# A minibinder on the helix and strand of a dehydratase

A phenylalanine marked one end of the site on the target, a putative pterin-4-alpha-carbinolamine dehydratase. From it ran a helix of hydrophobic and acidic residues, alongside a strand bearing histidines.

Target sequence: MTDKKNLLKKKCVPCEDKNIKPLGRADAQDYLDEIPGWALDQDAKKISKEFKFQDFIGAINFVERVADIAEEEGHHPDIHIHYNKVLLELTTHAIGGLSENDFIMAAKIDAYN

Starting minibinder, 84 residues: MSFAEKVKEILRFLRRVYEELKEIMRKLGLKGEPQIEDPISYRPEEGKMTEPQEKKVPEEVKKKYIAKYMREFEELKRKILSSQ

Folding the sequences together gives this model.
């Protein structure tokens, strides 16, 4: 069992040149229990969540906060802005799937929302 | 440019477009918020960025803005993607 309970206290680490393997579906699902509202894709290679705001400016302000979190962690989401809605997608391209970094990012993003 | 700086440049562009569209709608006597039908998407690890497309914007607003914003968006896109 991975220790998912302290995601907010963890720091993303580079996955390149580490021989890190993508998380299996079971491990990814264990992480999902700590970040409600995030959805796993069909292949367990990506997680996503849609955030909805009262207006465009609220969405923009949220994305600014996401940008700061991602810069601090060195792990970057895909960002899709639909007026007052923001879809964030997280995956670890270097390993072709999910790493703990994706869940660390999701937890920290949720903490600001 | 850092990731955060790239995102903030995209957001600054979006704020400006939004405010300019609101002002044009106000000058034409139209009320409501500008609508963007397609999302703007930024996928930094794939080096991809796509532009929004307007919908339910009156034709006179379209004529005044389309060429300008397409040009400016392409300039922003080049700046963001070339600074990898």
């Amino acid at each position: 069992m991975t220790d998912k309970k302290n995601l907010l206290k963890k720091k993303c680490v580079p996955c390149e040149d580490k021989n890190i393997k993508p998380l299996g579906r079971a491990d990814a699902q264990d992480y999902l229990d700590e970040i409600p509202g995030w959805a796993l894709d069909q292949d367990a290679k990506k997680i996503s969540k849609e955030f909805k705001f009262q207006d465009f400016i609220g969405a923009i302000n949220f994305v600014e906060r996401v940008a700061d979190i991602a810069e601090e962690e060195g792990h970057h989401p895909d960002i899709h802005i639909h007026y007052n809605k923001v879809l964030l997608e997280l995956t670890t391209h270097a390993i072709g799937g999910l790493s703990e970094n994706d869940f660390i990012m999701a937890a920290k993003i949720d903490a600001y929302n | 440019m850092s990731f955060a700086e790239k995102v903030k440049e995209i957001l600054r562009f979006l704020r400006r477009v939004y405010e300019e569209l609101k002002e044009i709608m106000r000058k034409l006597g139209l009320k409501g918020e500008p609508q963007i039908e397609d999302p703007i998407s930024y996928r930094p690890e794939e080096g991809k960025m796509t532009e929004p497309q307007e919908k339910k914007v009156p034709e006179e607003v379209k004529k005044k803005y389309i060429a300008k914003y397409m040009r400016e968006f392409e300039e922003l896109k080049r700046k963001i993607l070339s600074s990898q």

All structures here were computer models, and the effects on binding were predicted from them rather than measured. Each step altered the template, meaning the best design up to that point. Swapped residues always belong to the binder.

## The first helix and the loop beyond the strand

Step 1 put leucine in place of Phe3, lysine in place of Glu45 and glutamine in place of Glu46. Phe3, on the first helix, had rested against target Ala67, Ala70, His76 and Pro77, and both loop glutamates against target His93. The modelled interaction became much weaker. No reliable pose emerged to show which swap was responsible.

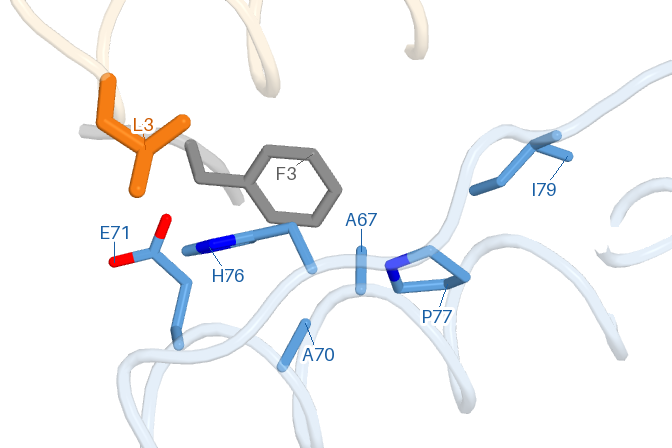
Leucine in place of Phe3 near target Ala67, Ala70 and His76, with the old side chain gray, the new one orange and target residues blue. Here and below, any dashes link polar atoms that lie close in one sampled model; a bond that most other predictions lack is treated as absent in the text.

Step 2 tried arginine in place of Pro44, a loop residue that grazed target His76, Pro77 and Asp78. Predicted binding weakened. Arginine lay against His76 and its backbone hydrogen-bonded to Asp78, but binder Phe3 lost its backbone bond to target Glu71. Proline's rigidity may have helped shape the loop.

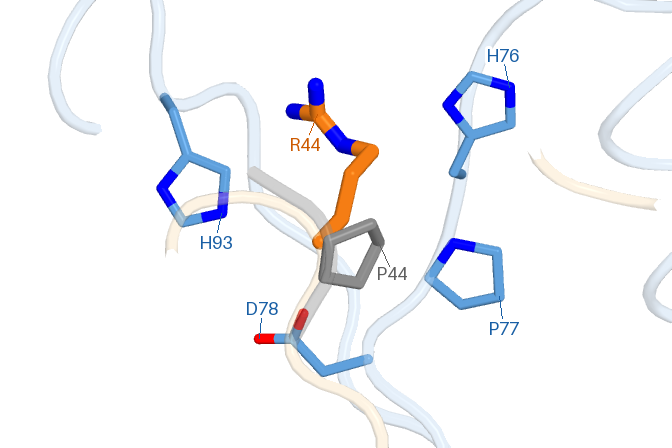
Arginine in place of Pro44, beside target His76, Pro77 and Asp78.

Step 3 combined phenylalanine in place of Leu11 with tyrosine in place of both Arg15 and Ser41. On the target, Leu11 had touched Ile60, Val63 and Glu64, Arg15 had bonded to Asn61 and Glu64, and Ser41 to His80. The result was a far weaker modelled interaction. Three new rings may have crowded the interface, though no trustworthy pose was available to check.

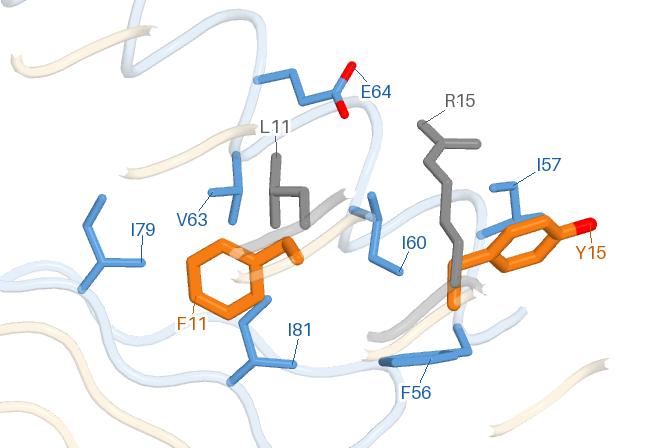
Phenylalanine in place of Leu11 and tyrosine in place of Arg15, near target Ile60, Val63 and Glu64.

## The strand and the periphery

Step 4 placed threonine in place of Pro39, a strand residue leaning on target His82. The modelled interaction grew stronger, and this design became the template. Threonine hydrogen-bonded to the backbone of target Ile81, which binder Leu14 now also touched. Proline lacks an amide hydrogen, so its removal probably helped the strands pair.

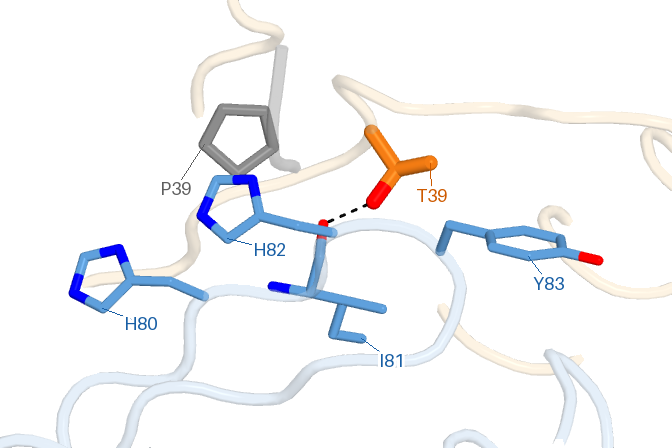
Threonine in place of Pro39, alongside target His80, Ile81 and His82.

Step 5 brought arginine in place of Lys22, which had no stable target contact, and tyrosine in place of Glu45, which met target His76 and His93. Predicted strength stayed about level, and the template stood. Arginine found no partner, while tyrosine retained His93 without the hydrogen bond to His76, suggesting that bond was dispensable.

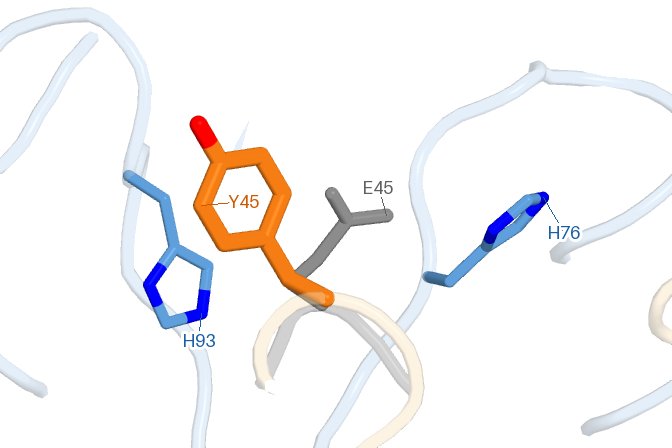
Tyrosine in place of Glu45, with target His76 and His93.

Step 6 introduced lysine in place of Ile36, glutamate in place of Ser41 and serine in place of Glu46. On the target, the originals had respectively brushed His82 and Tyr83, hydrogen-bonded to His80, and touched His93. The computed interaction weakened sharply. Glu41 lay against His80 without the bond, and Ser46 lost contact. A new carboxylate near an acidic surface may have contributed, but no swap was isolated.

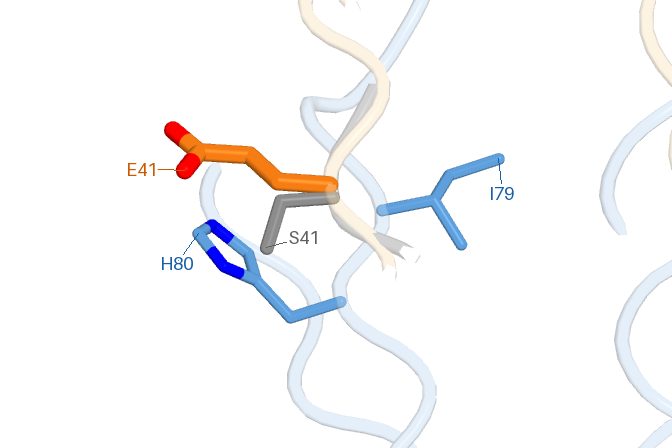
Glutamate in place of Ser41, next to target Ile79 and His80.

Step 7 set methionine in place of Glu54, in a loop, and tryptophan in place of Tyr69, on the second helix. Neither original had a steady target contact. The modelled interaction strengthened, and both swaps were carried forward. The new residues made no steady contact either, leaving the gain unexplained.

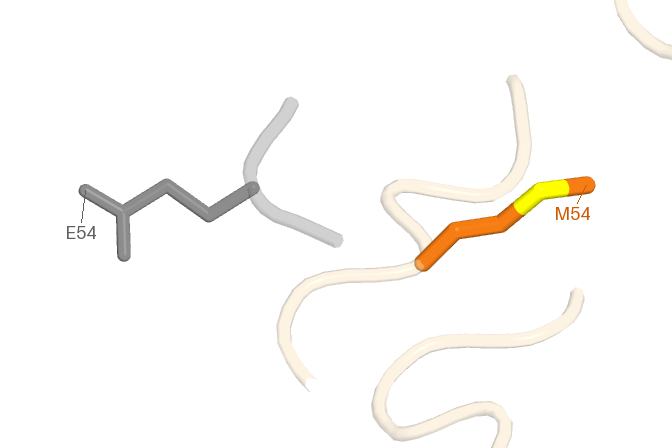
Methionine in place of Glu54, with the old binder overlaid on the new pose and no target residue close enough to draw.

## Helix against helix

Step 8 used histidine in place of Lys8, which formed a salt bridge with target Asp68, and methionine in place of Tyr18, which covered target Phe56 and Ile57. Little changed in predicted binding, and neither swap was kept. Histidine only skimmed the acidic residues, while methionine reached target Phe56 and Tyr83. Either both positions were tolerant or the effects cancelled.

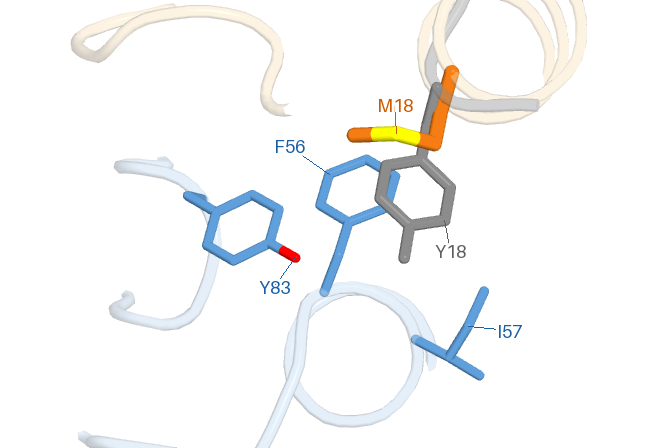
Methionine in place of Tyr18, among target Phe56, Ile57 and Tyr83.

Step 9 paired arginine in place of Lys8, the partner of target Asp68, with phenylalanine in place of Leu11, seated on target Ile60 and Val63. The modelled interaction was much weaker. Arginine bridged to target Glu64 and Asp68 and the ring reached target Ile81, yet binder Ala4, Val7 and Leu14 each lost packing. Added bulk may have displaced the helix.

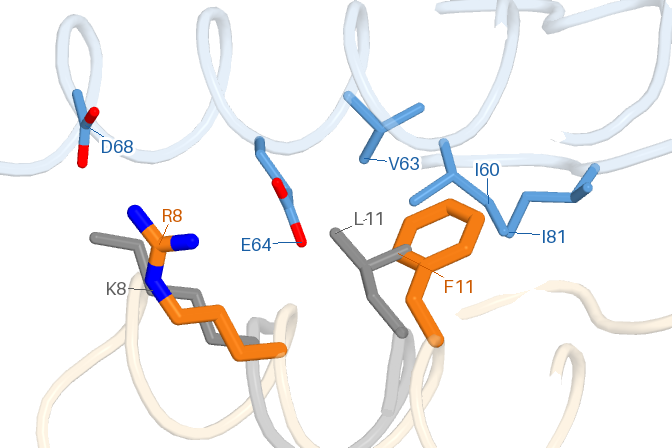
Phenylalanine in place of Leu11 and arginine in place of Lys8, facing target Ile60, Val63, Glu64 and Asp68.

In step 10 came tyrosine in place of Lys8, again at target Asp68, and lysine in place of Pro44, which lightly met target His76 through Asp78. Computed binding lost strength. A hydrogen bond replaced the salt bridge, and Lys44 rested on His76. As in step 2, losing proline could have been the cost.

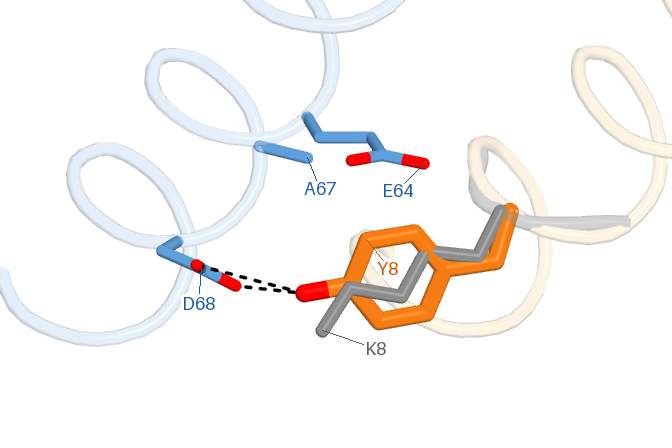
Tyrosine in place of Lys8, opposite target Glu64, Ala67 and Asp68.

Step 11 made a single swap, tryptophan in place of Leu11, over target Ile60, Val63 and Glu64. A large weakening of the modelled interaction followed. Tryptophan kept only Ile60, and the binder's strand lost hydrogen bonds to target Ile81 and His82. The indole was probably too large for helix and strand to sit properly together.

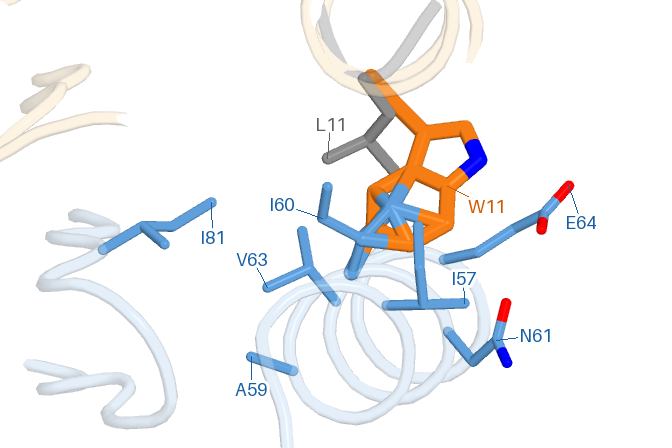
Tryptophan in place of Leu11, near target Ile60, Val63, Glu64 and Ile81.

Step 12 put threonine in place of Ala4, lysine in place of Leu11 and phenylalanine in place of Leu14. Along the target helix, Ala4 had touched Ala67 and Glu71, Leu11 the patch around Val63, and Leu14 both Phe56 and Ile60. Predicted binding became far weaker. Lys11 bonded to target Asn61 and Glu64 but left Val63, and binder Lys8 lost its salt bridge. New polar contacts apparently could not repay the disturbed fit.

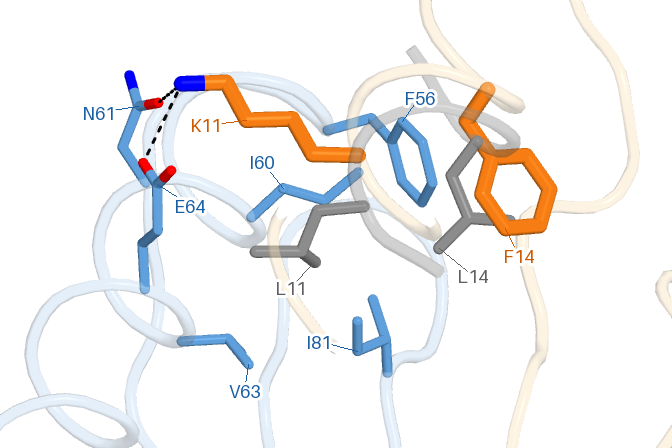
Lysine in place of Leu11 and phenylalanine in place of Leu14, with target Phe56, Ile60, Asn61 and Glu64.

## The strand edge and its flanking loops

Step 13 brought leucine in place of Gln35, methionine in place of Asp38 and phenylalanine in place of Gly47. Gln35 had grazed target Tyr83, Asp38 had hydrogen-bonded to target His82, and Gly47 had no lasting contact. The modelled interaction got stronger, and all three swaps entered the template.

Leu35 settled against Tyr83, to which binder Ile36 and Glu37 now hydrogen-bonded. Met38 lay against target Ile81 and took over the backbone pairing from binder Thr39, while Phe47 found no partner. A shifted strand pairing with more hydrophobic cover plausibly explained the gain, though no single swap could be credited.

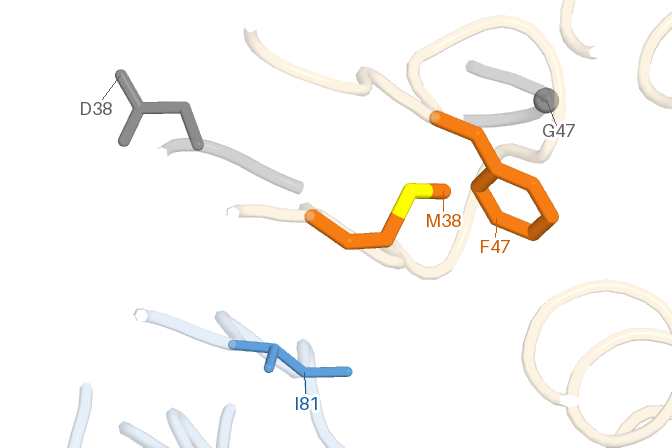
Methionine in place of Asp38 and phenylalanine in place of Gly47, with target Ile81 and the old binder overlaid on the new pose.

Step 14 tried glutamine in place of Met38, the partner of target Ile81, and glutamate in place of both Arg43 and Pro52, neither then in steady contact. Predicted strength fell steeply. Glutamine preserved the Ile81 pairing, so the contacts offered little explanation. Greater polarity there, or more negative charge facing an acidic site, may have mattered.

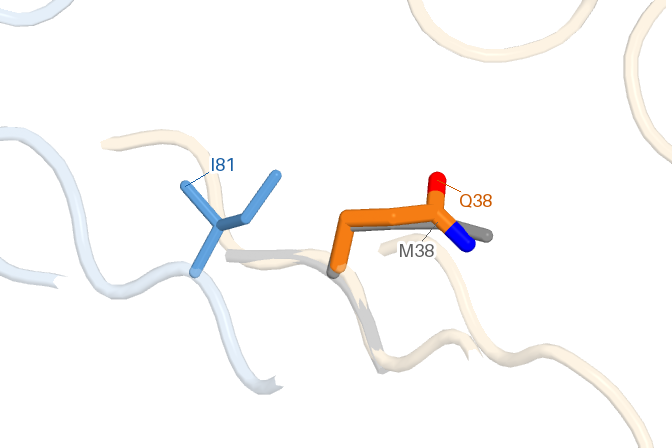
Glutamine in place of Met38, beside target Ile81.

Step 15 tested lysine in place of Ser41, by now only just reaching target Asp78. The modelled interaction was essentially unchanged, and the template kept serine. Lysine lay against Asp78 without forming a salt bridge, while binder Gln53 lost a hydrogen bond to target Tyr83, perhaps an even trade.

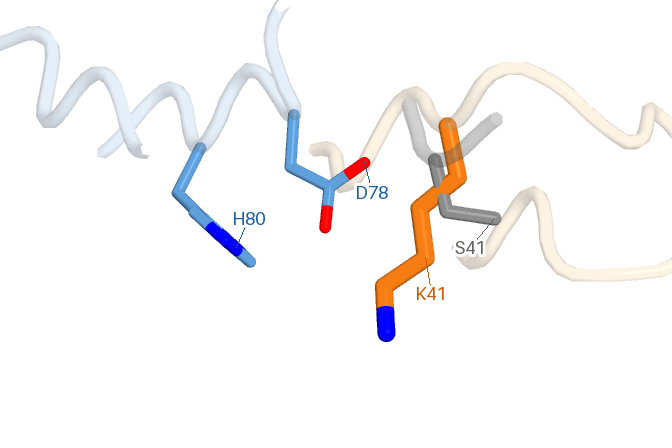
Lysine in place of Ser41, near target Asp78 and His80.

Step 16 set phenylalanine in place of Tyr42, which touched target His93 and bonded through its backbone to target Asp78. The computed interaction weakened. Phenylalanine moved onto target Ile79 and Ile81, and binder Ile36 and Glu37 lost their hydrogen bonds to target Tyr83. Without its hydroxyl, the ring may have favored a greasier position that pulled the strand out of line.

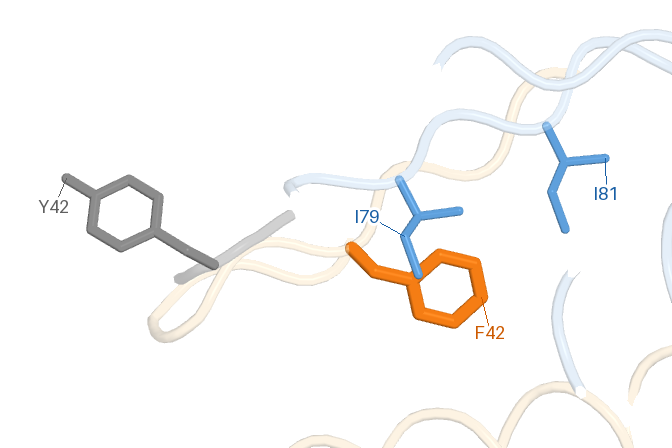
Phenylalanine in place of Tyr42, by target Ile79 and Ile81, with the old binder overlaid on the new pose.

Step 17 combined tyrosine in place of Phe3, serine in place of Tyr42 and lysine in place of Met54. Phe3 had touched target Ala70 and His76, Tyr42 had met target Asp78 and His93, and Met54 had no steady partner. Modelled binding came out weaker. Tyr3 added contacts with target Ala67 and Glu71, and Ser42 hydrogen-bonded to His93, while binder Gln53 released target Tyr83. These changes did not clearly explain the loss.

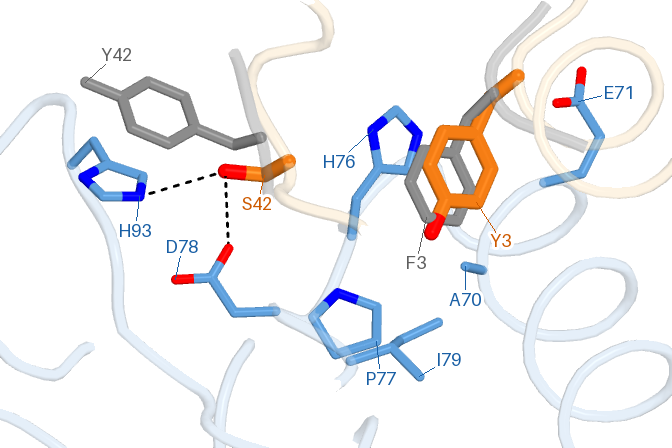
Tyrosine in place of Phe3 and serine in place of Tyr42, around target Ala70, His76, Asp78 and His93.

## The whole interface

The best design was the template from step 13, with a far stronger predicted interaction than the start. It carried Leu35, Met38, Thr39, Phe47, Met54 and Trp69.

Final sequence: MSFAEKVKEILRFLRRVYEELKEIMRKLGLKGEPLIEMTISYRPEEFKMTEPQMKKVPEEVKKKYIAKWMREFEELKRKILSSQ

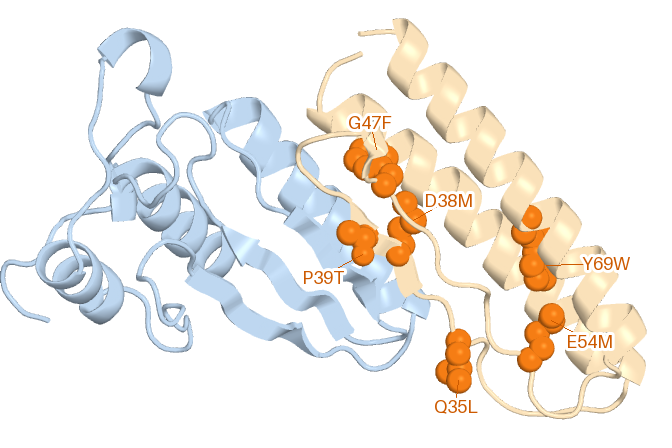
The final complex, with the target pale blue, the binder pale orange and side chains that differ from the start as orange spheres.

The predictions favored a binder that engaged both helix and strand. On the binder's helix, Phe3, small Ala4 and Val7, aliphatic Leu11 and Leu14, and Tyr18 covered the target's hydrophobic face, while Lys8 and Arg15 met its acids. Position 11 appeared to need leucine's size and character: every design with a ring or lysine there fared far worse, although only tryptophan was tested alone.

Along the binder's strand, the models favored backbone pairing with target Ile79, Ile81 and Tyr83, threonine over proline at 39, and hydrophobic residues at 35, 38 and 47 as a group. In the following loop they favored keeping Tyr42 and Pro44. They disfavored combinations that added glutamate at 41 or 43, and swaps that gained a local contact while unseating the helix or strand.